A binder for this site on the NIPSNAP domain-containing protein from a Chloroflexota bacterium had to meet a chemically mixed surface. Helices and neighbouring strands presented arginines, lysines and glutamates close to small nonpolar patches, so charges and hydrogen-bonding groups had to be accommodated alongside hydrophobic contacts. The binder was a 124-residue nanobody (VHH). All structures and binding effects described here were computational predictions, not measurements.

Target sequence: MIAVMVTQVRIYTVNGGMLDSWIKHFNEKIVPTSAKYGVRVVGAWVNRPQNEFIWVRTFENEDTLKKYEESPERAAYLPVNRQHLAKTEVRNVEEALLALA

Starting nanobody: QVQLQESGGGLEQAGDSLRLSCAASGLTLGDYDTGWFRQAPGKEREFVAYITRRNKYKYYTNSVKGRFTISRDNAKNTVYLQMNSLKPEDTAVYYCARDPSDDGVPNKDDDDYWGQGTQVTVSS

Predicted structure:
């Protein structure tokens, strides 16, 4: 009965001085849009000395992600991402914390 | 091996038109958001135009809106930049880049995501 979700770790380097503005944008636009399209935000963290923003999302399959990626809401905030982010990295990951039966 | 190759650059006069092509090998370019970027001498690489995967949405930097058009031909695995009403300030090396992260920001430090560039020079 345990669904195997697709999980991504996303690591952003934010432009100098823009980390708080990025956090606001993420919470106001990216989080609710993700939820609308079935993409769950597992967590989000900052490493302020390095201007890094790290977050993890999960979704059921690639079709779920495709609908989010093609959404008008995401399209509307892409220019804001370009203004704030210097670098993005993505890792597809598998669960390694084993559940007990 | 994945490779993006730009072509179609050249020397033009102000007011002329030019079409750039970005052809891909080793991948299906329609599965990626793809963008055109440019770099003038002594300046940082800047965003020009962007097309989301499956051709759903297109975006342009303000200085090229109404003059440039990005498009994709999936049958040819190619993304184009149609550049009309060229101005001297459009002079730059033009790069295409695929964005596997879909954040609108291709990683400039990873050469595998970028083409080699094509020079566009516009004289007044």
């Amino acid at each position: 009965m345990i669904a195997v979700m697709v999980t991504q770790v996303r690591i952003y380097t934010v432009n100098g001085g823009m980390l708080d503005s990025w956090i606001k944008h993420f919470n106001e636009k990216i989080v609710p849009t993700s939820a609308k399209y079935g993409v769950r935000v597992v967590g989000a963290w900052v490493n302020r000395p390095q201007n890094e923003f790290i977050w993890v999302r999960t979704f059921e399959n690639e079709d779920t992600l495709k609908k989010y990626e093609e959404s008008p809401e995401r399209a509307a905030y892409l220019p804001v991402n370009r203004q704030h982010l210097a670098k993005t990295e993505v890792r597809n990951v598998e669960e390694a914390l084993l559940a007990l039966a | 091996q994945v490779q993006l190759q730009e072509s179609g650059g050249g020397l033009e006069q102000a007011g002329d038109s030019l079409r750039l092509s970005c052809a891909a090998s080793g991948l299906t370019l329609g599965d990626y958001d793809t963008g055109w970027f440019r770099q003038a001498p002594g300046k940082e690489r800047e965003f020009v135009a962007y097309i989301t995967r499956r051709n759903k949405y297109k975006y342009y930097t303000n200085s090229v809106k109404g003059r440039f058009t990005i498009s994709r031909d999936n049958a040819k695995n190619t993304v184009y930049l149609q550049m009309n009403s060229l101005k001297p300030e459009d002079t730059a090396v033009y790069y295409c880049a695929r964005d596997p992260s879909d954040d609108g920001v291709p990683n400039k430090d990873d050469d595998d995501y970028w083409g080699q560039g094509t020079q566009v020079t516009v004289s007044s």

Numbering was sequential along each chain and followed no antibody scheme. In the starting model, the binder's CDR2 lay against the target's helical surface from K66 to L78, while CDR3 reached the strand residues R10, Y12, K87 and T88. Binder D33 in CDR1 formed a salt bridge with target R74, and framework F47 rested against target R82. A script chose each substitution and applied it to the incumbent, the best design up to that point, which was replaced only when a mutant improved on it.

## Mutant 1: G104S

All told, the G104S mutant was predicted to bind more weakly than the starting design. G104 in CDR3 had only grazed target L78 and R82, and with serine the complex could not be modelled reliably. Glycine permits backbone angles that other residues resist, so the loop may have depended on that freedom.

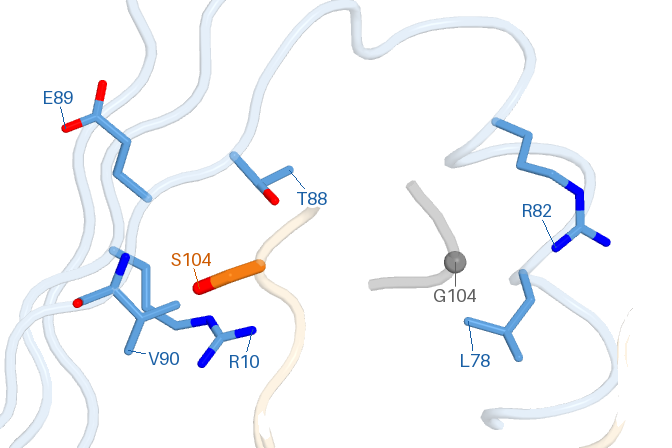
G104S laid onto the earlier design's pose near target L78, R82 and T88, with the old side chain gray, the new one orange and target residues blue. Only one of the repeated predictions is pictured each time, with dashes for its possible hydrogen bonds; some don't hold up in repeat predictions, and the text doesn't count them.

## Mutant 2: Y57K

Incorporating Y57K was predicted to reduce affinity. The CDR2 tyrosine had rested against target S71, P72 and A75, whereas the lysine mutant yielded no dependable binding arrangement. A flexible, charged side chain was probably a poor replacement for a flat ring on this small, uncharged patch.

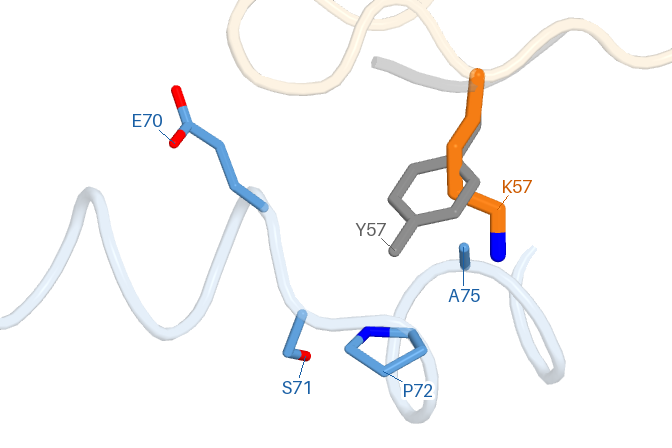
Y57K laid onto the earlier design's pose beside target S71, P72 and A75.

## Mutant 3: Y59L

With Y59L in place, the binder was predicted to hold the target more tightly, and this mutant became the incumbent. The CDR2 tyrosine had contacted target A75 and L78 and hydrogen-bonded to the A75 backbone. Leucine gave up that bond but kept both contacts, suggesting that nonpolar fit mattered more here than the hydroxyl. A new salt bridge from binder R54 to target E69 may also have helped, although binder R53 moved near the like-charged target R74 and binder V105 lost its backbone hydrogen bond to target T88.

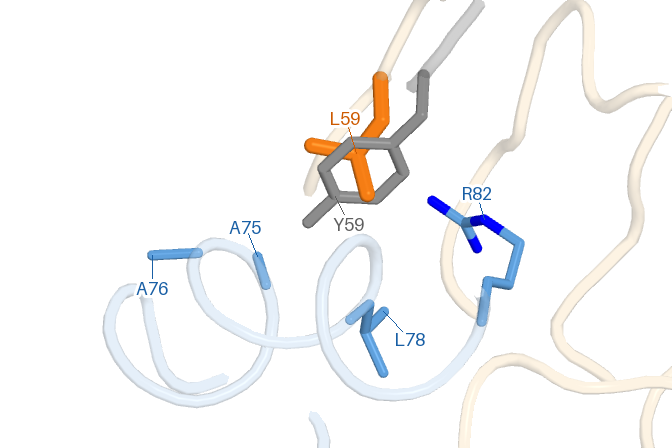
Y59L beside target A75, L78 and R82.

## Mutant 4: R54Y

Engineering R54Y into the binder left it an essentially unchanged partner in the prediction, so the incumbent was retained. The CDR2 arginine had lain against target K66 and E70 and formed salt bridges with E69 and E70. Tyrosine kept the close contacts without the ion pairs. That loss may have been offset elsewhere, as binder V105 regained its bond to target T88 and binder R53 moved clear of target R74.

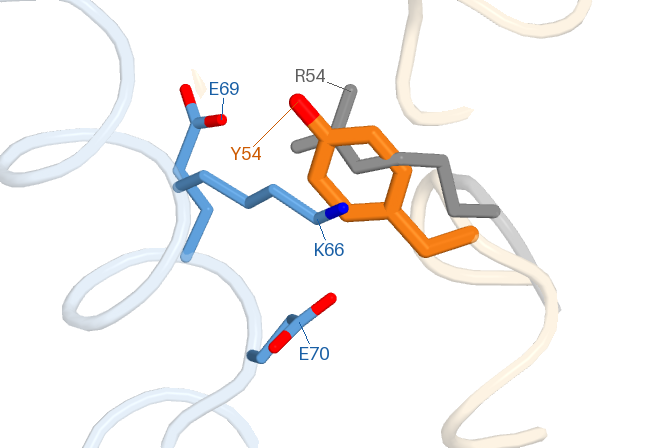
R54Y beside target K66, E69 and E70.

## Mutant 5: Y57T

With Y57T, binding was expected to be poorer. Of the tyrosine's target partners S71, P72 and A75, threonine reached only A75, and binder R54 also lost its salt bridge to target E70. Together with the lysine result, this suggested that the patch favored a broad ring able to cover it.

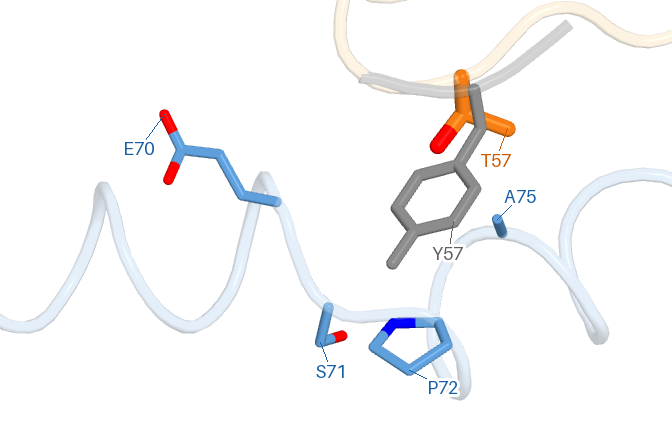
Y57T beside target S71, P72 and A75.

## Mutant 6: G104L

Predicted affinity after G104L stood below that of the incumbent. In the incumbent, G104 made a backbone hydrogen bond to target R82; the leucine mutant could not be placed on the target with confidence. As with serine, adding a side chain may have disturbed the path of CDR3.

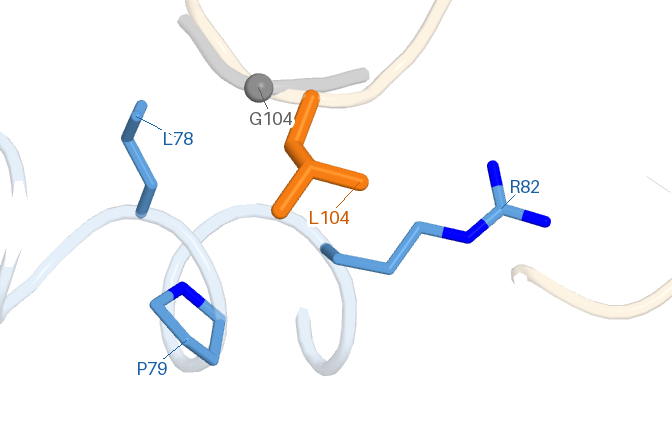
G104L near target L78, P79 and R82.

## Mutant 7: G104V

Overall, the G104V mutant was predicted to bind far more weakly. No trustworthy complex emerged, so the fate of the glycine's backbone bond to target R82 could not be followed. Valine branches next to the backbone and would be expected to restrict a glycine-dependent loop severely.

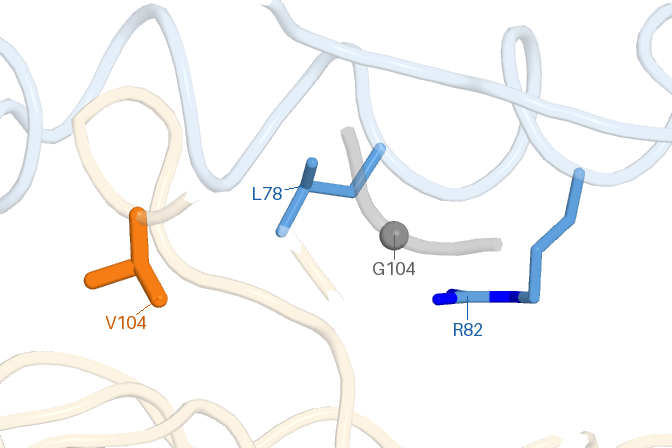
G104V laid onto the earlier design's pose near target L78 and R82.

## Mutant 8: S101I

Introducing S101I was predicted to reduce affinity sharply. This CDR3 serine had made a backbone hydrogen bond to target R10 and a further hydrogen bond to T88. With isoleucine, the binder's position on the target was uncertain. A larger, branched side chain may not have fitted where the loop approached the target's strands.

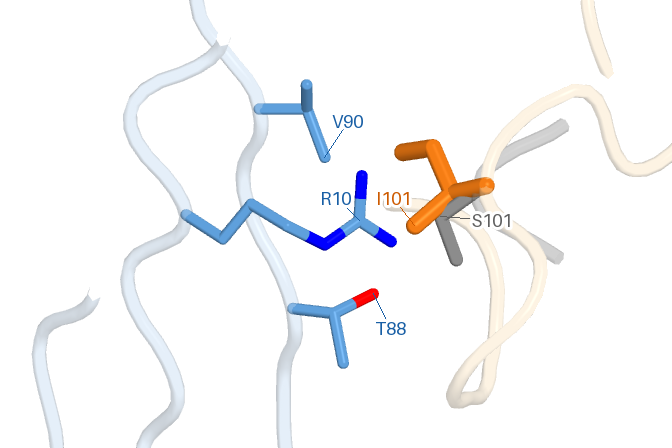
S101I near target R10, T88 and V90.

## Mutant 9: D103T

Once D103T was introduced, the binder was predicted to bind far more tightly, and the incumbent now carried Y59L+D103T. The CDR3 aspartate had formed a salt bridge with target R10 and a hydrogen bond with Y12. Threonine lost both, but kept the contacts with Y12 and T88 and the backbone bond to N81, and also reached L85. A small, neutral residue with a methyl group plausibly suited this partly nonpolar recess better than a carboxylate, which is costly to strip of water.

Elsewhere, binder V105 settled against target T88 and recovered its backbone bond there. Binder R53 left the vicinity of target R74 and paired with E62, while binder R54 lost its bridge to target E69.

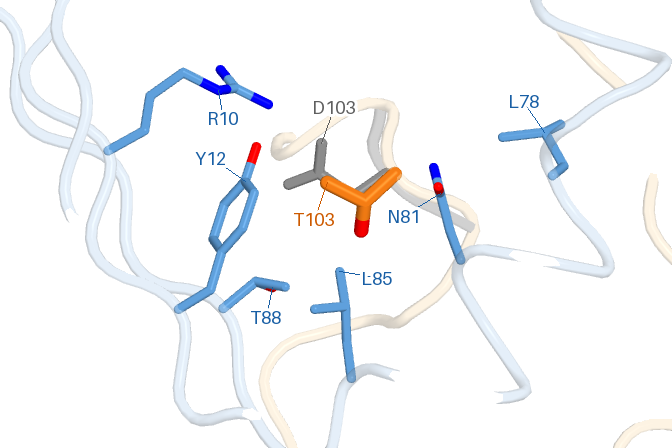
D103T among target R10, Y12, N81, L85 and T88.

## Mutant 10: S101P

S101P made the binder a much looser partner in the prediction. Proline preserved the serine's backbone bond to target R10 and added contacts with T88 and V90, and binder T103 gained a hydrogen bond to target T88. However, binder R53 and D102 no longer lay against target E69, nor binder V105 against target T88. The ring may have won local contact at the expense of the loop's overall fit.

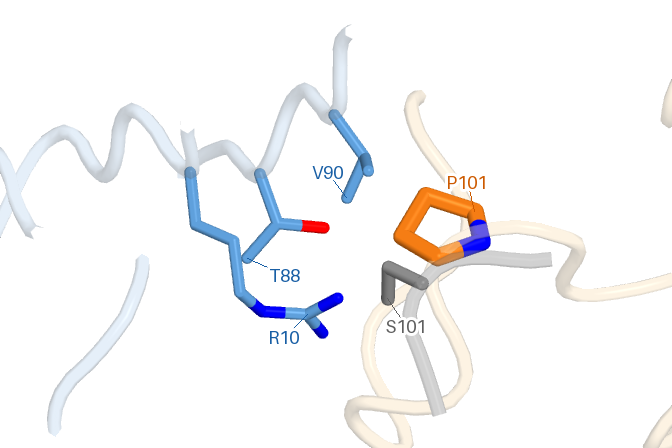
S101P beside target R10, T88 and V90.

## Mutant 11: G104L

When G104L was made in the Y59L+D103T background, binding was expected to be poorer. Leucine kept the glycine's backbone bond to target R82 and pressed against L78 and R82. The surrounding interface shifted: among other changes, binder F37 reached target R82, while binder Y50 lost target L78 and binder R53 lost close contact with target E69. The added bulk apparently rearranged the interface without improving it.

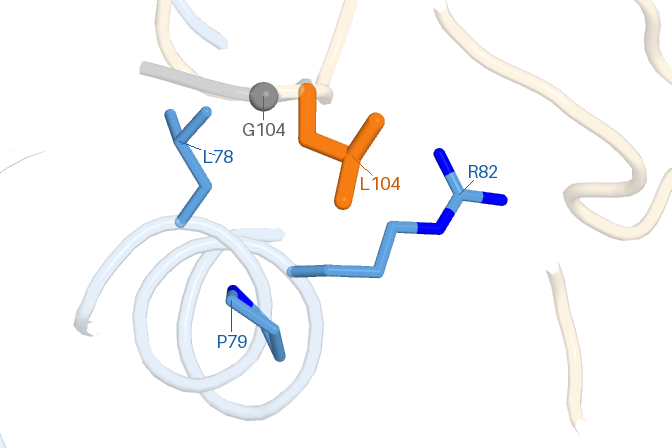
G104L beside target L78, P79 and R82.

## Mutant 12: K108Y

Computed affinity after K108Y fell far below that of the incumbent. The CDR3 lysine had only brushed target A86, and tyrosine made similarly faint contact with A86 and K87. Binder N107 lost its contact with target T88, but these small changes did not account for so large an effect.

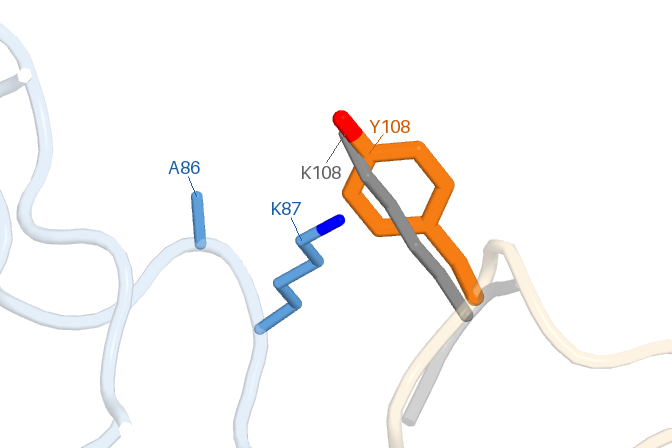
K108Y near target A86 and K87.

## Mutant 13: R54Y

In the Y59L+D103T background, the R54Y mutant was predicted to bind more strongly, and it became the incumbent. Here the arginine had contacted only target E70, with which it formed a salt bridge. Tyrosine lay against both K66 and E70, although binder R53 lost close contact with target E69. When the same substitution had been neutral, arginine was already touching K66 and also pairing with E69. The ring probably paid off now because it added a contact and had less to replace.

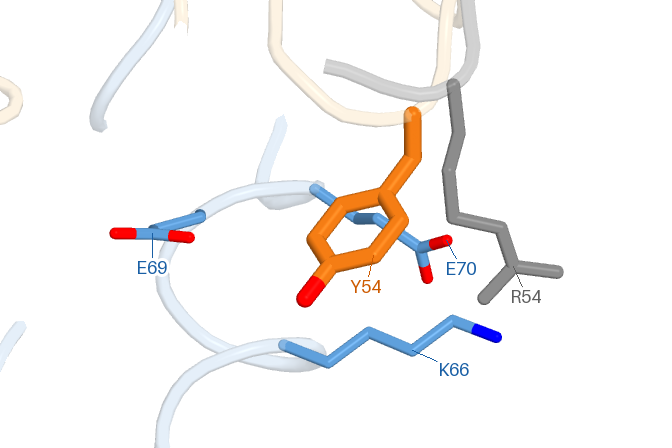
R54Y alongside target K66, E69 and E70.

## Mutant 14: G104L

Incorporating G104L into Y59L+D103T+R54Y was predicted to reduce affinity greatly. Glycine had made only glancing contact with target L78, whereas leucine lay against L78 and R82 and made a backbone bond to R82. Binder F37 again reached target R82, but binder D102 lost contact with target E69. A predicted loss despite the added contacts pointed once more to a conformational role for glycine.

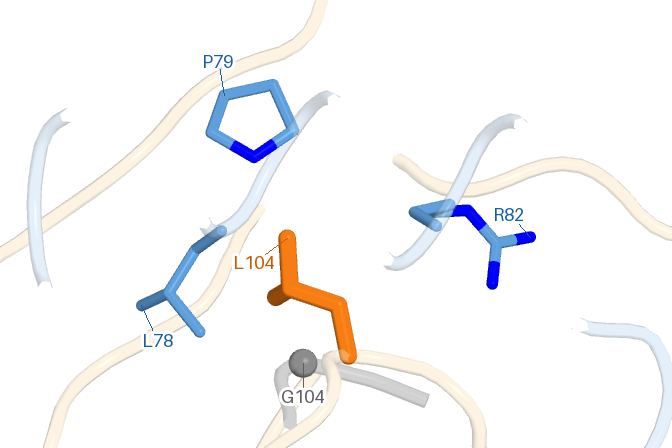
G104L next to target L78, P79 and R82.

## Mutant 15: T103R

With T103R in place, the binder was predicted to bind far more loosely. Arginine gave up the threonine's contact with target Y12 and its backbone bond to N81. It ran instead along L85 to T88, hydrogen-bonding to the backbone of R82, L85 and A86. Binder S101 lost its bond to target R10, binder Y50 lost target L78, and binder R53 lost its bridge to target E62. The long side chain seemed too large for the recess, and its new bonds evidently did not compensate.

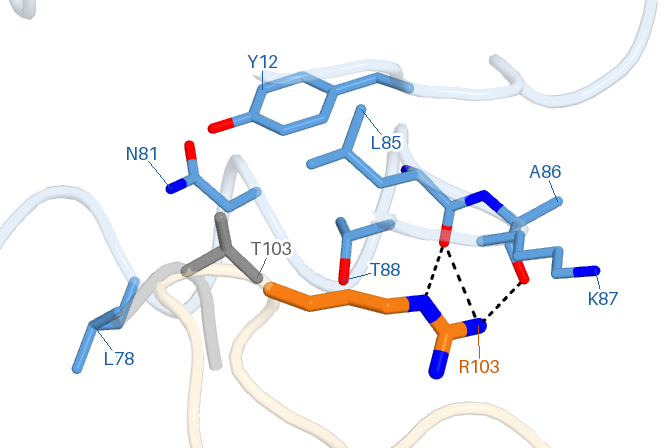
T103R among target Y12, N81, L85, A86, K87 and T88.

## Mutant 16: S101T

Engineering in S101T gave a much looser predicted partner. Threonine retained the backbone bond to target R10 and added contact with V90. Further along CDR3, binder V105 gained target N81, but binder T103, N107 and D109 lost their respective contacts with target L85, T88 and K87. Even an extra methyl group appeared to displace the loop, consistent with the isoleucine and proline results.

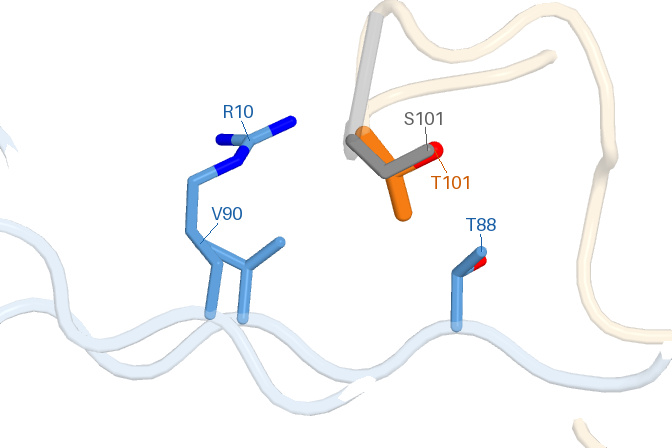
S101T next to target R10, T88 and V90.

## Mutant 17: D102G

With D102G, binding was expected to be far poorer. In the incumbent, this CDR3 aspartate formed salt bridges with target R10 and R57, despite lying against the like-charged E69. Glycine kept only the backbone bond to target R74, and binder N107 lost contact with target T88. Pairing with the arginines probably outweighed the repulsion from E69, and glycine may also have loosened the loop.

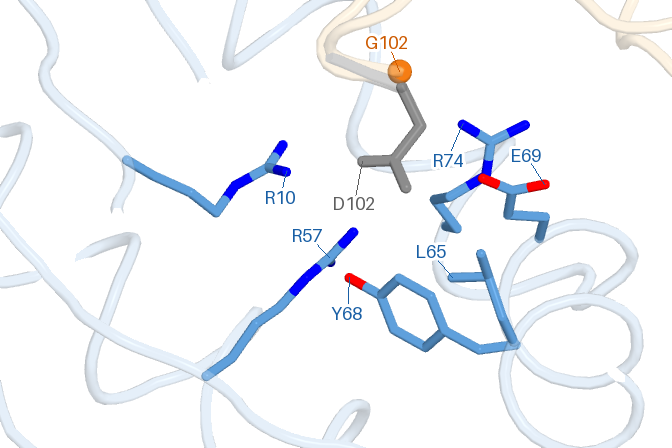
D102G near target R10, R57, E69 and R74.

## Mutant 18: N55K

Predicted affinity after N55K was lower than that of the incumbent. Neither asparagine nor lysine at this CDR2 position touched the target consistently, so the contacts offered no explanation. An indirect effect on loop shape or charge was possible.

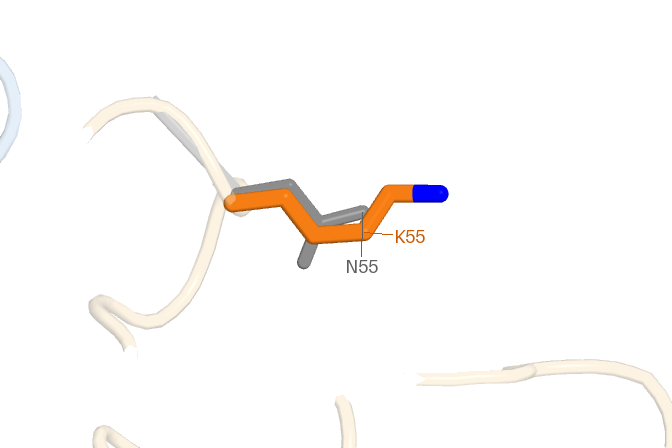
N55K, with no target residue close enough to be drawn.

## Mutant 19: T103W

All told, the T103W mutant was predicted to bind far more weakly. Tryptophan lost the threonine's contacts with target Y12, L85 and T88 and its backbone bond to N81, lying instead against L78, P79 and R82. Binder D102 lost its bridge to target R57, and binder V105 its close contact with target T88. Like arginine, the indole appeared too large for the recess.

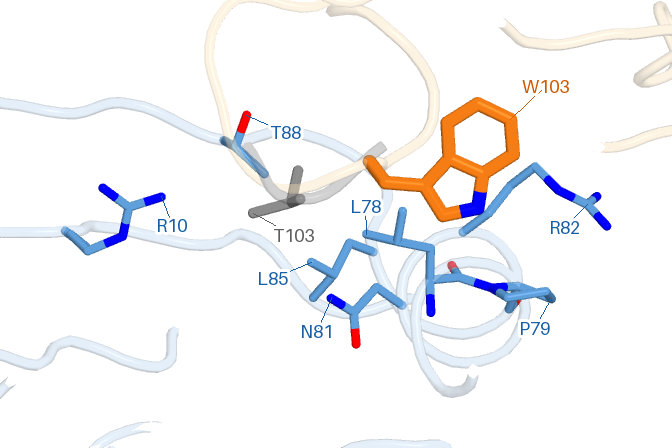
T103W near target L78, P79, R82, L85 and T88.

## Final design and requirements of the site

The best design overall was Y59L+D103T+R54Y. It was predicted to bind far more strongly than the starting nanobody, and its interface was modelled with confidence.

Final sequence: QVQLQESGGGLEQAGDSLRLSCAASGLTLGDYDTGWFRQAPGKEREFVAYITRYNKYKLYTNSVKGRFTISRDNAKNTVYLQMNSLKPEDTAVYYCARDPSDTGVPNKDDDDYWGQGTQVTVSS

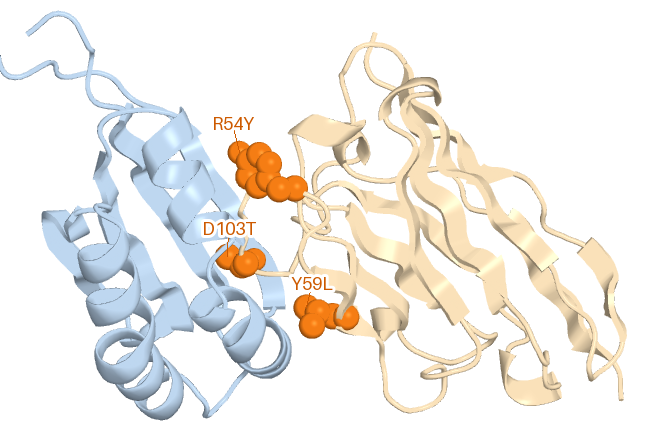
The final complex, with the target pale blue, the binder pale orange and the side chains that differ from the start shown as orange spheres.

Against the target's strands, the predictions favored a closely fitted CDR3. Its core comprised a small serine at binder position 101 beside target R10, an aspartate at 102 pairing with target R10 and R57, a compact neutral threonine at 103 against target Y12, L85 and T88, and glycine at 104. Binder V105, N107 and D109, which were not varied, extended the interface over target R82, L85, K87 and T88.

On the helices, the predictions favored aromatic or aliphatic side chains from CDR2: tyrosine at 57 over target S71, P72 and A75, leucine at 59 against target L78 and, once T103 was present, tyrosine at 54 along target K66 and E70. Binder D33 and R53, also untested, supplied salt bridges to target R74 and to target E62 and E69, respectively.

The predictions disfavored every side chain tried at binder position 104, anything tried that was bulkier than serine at 101, large residues at 103, and removal of the carboxylate at 102 or the ring at 57. They also favored keeping N55 and K108, although neither made substantial contact. Added contacts or salt bridges alone were a poor guide to predicted affinity, since mutants that gained them while disturbing the rest of CDR3 fared worse.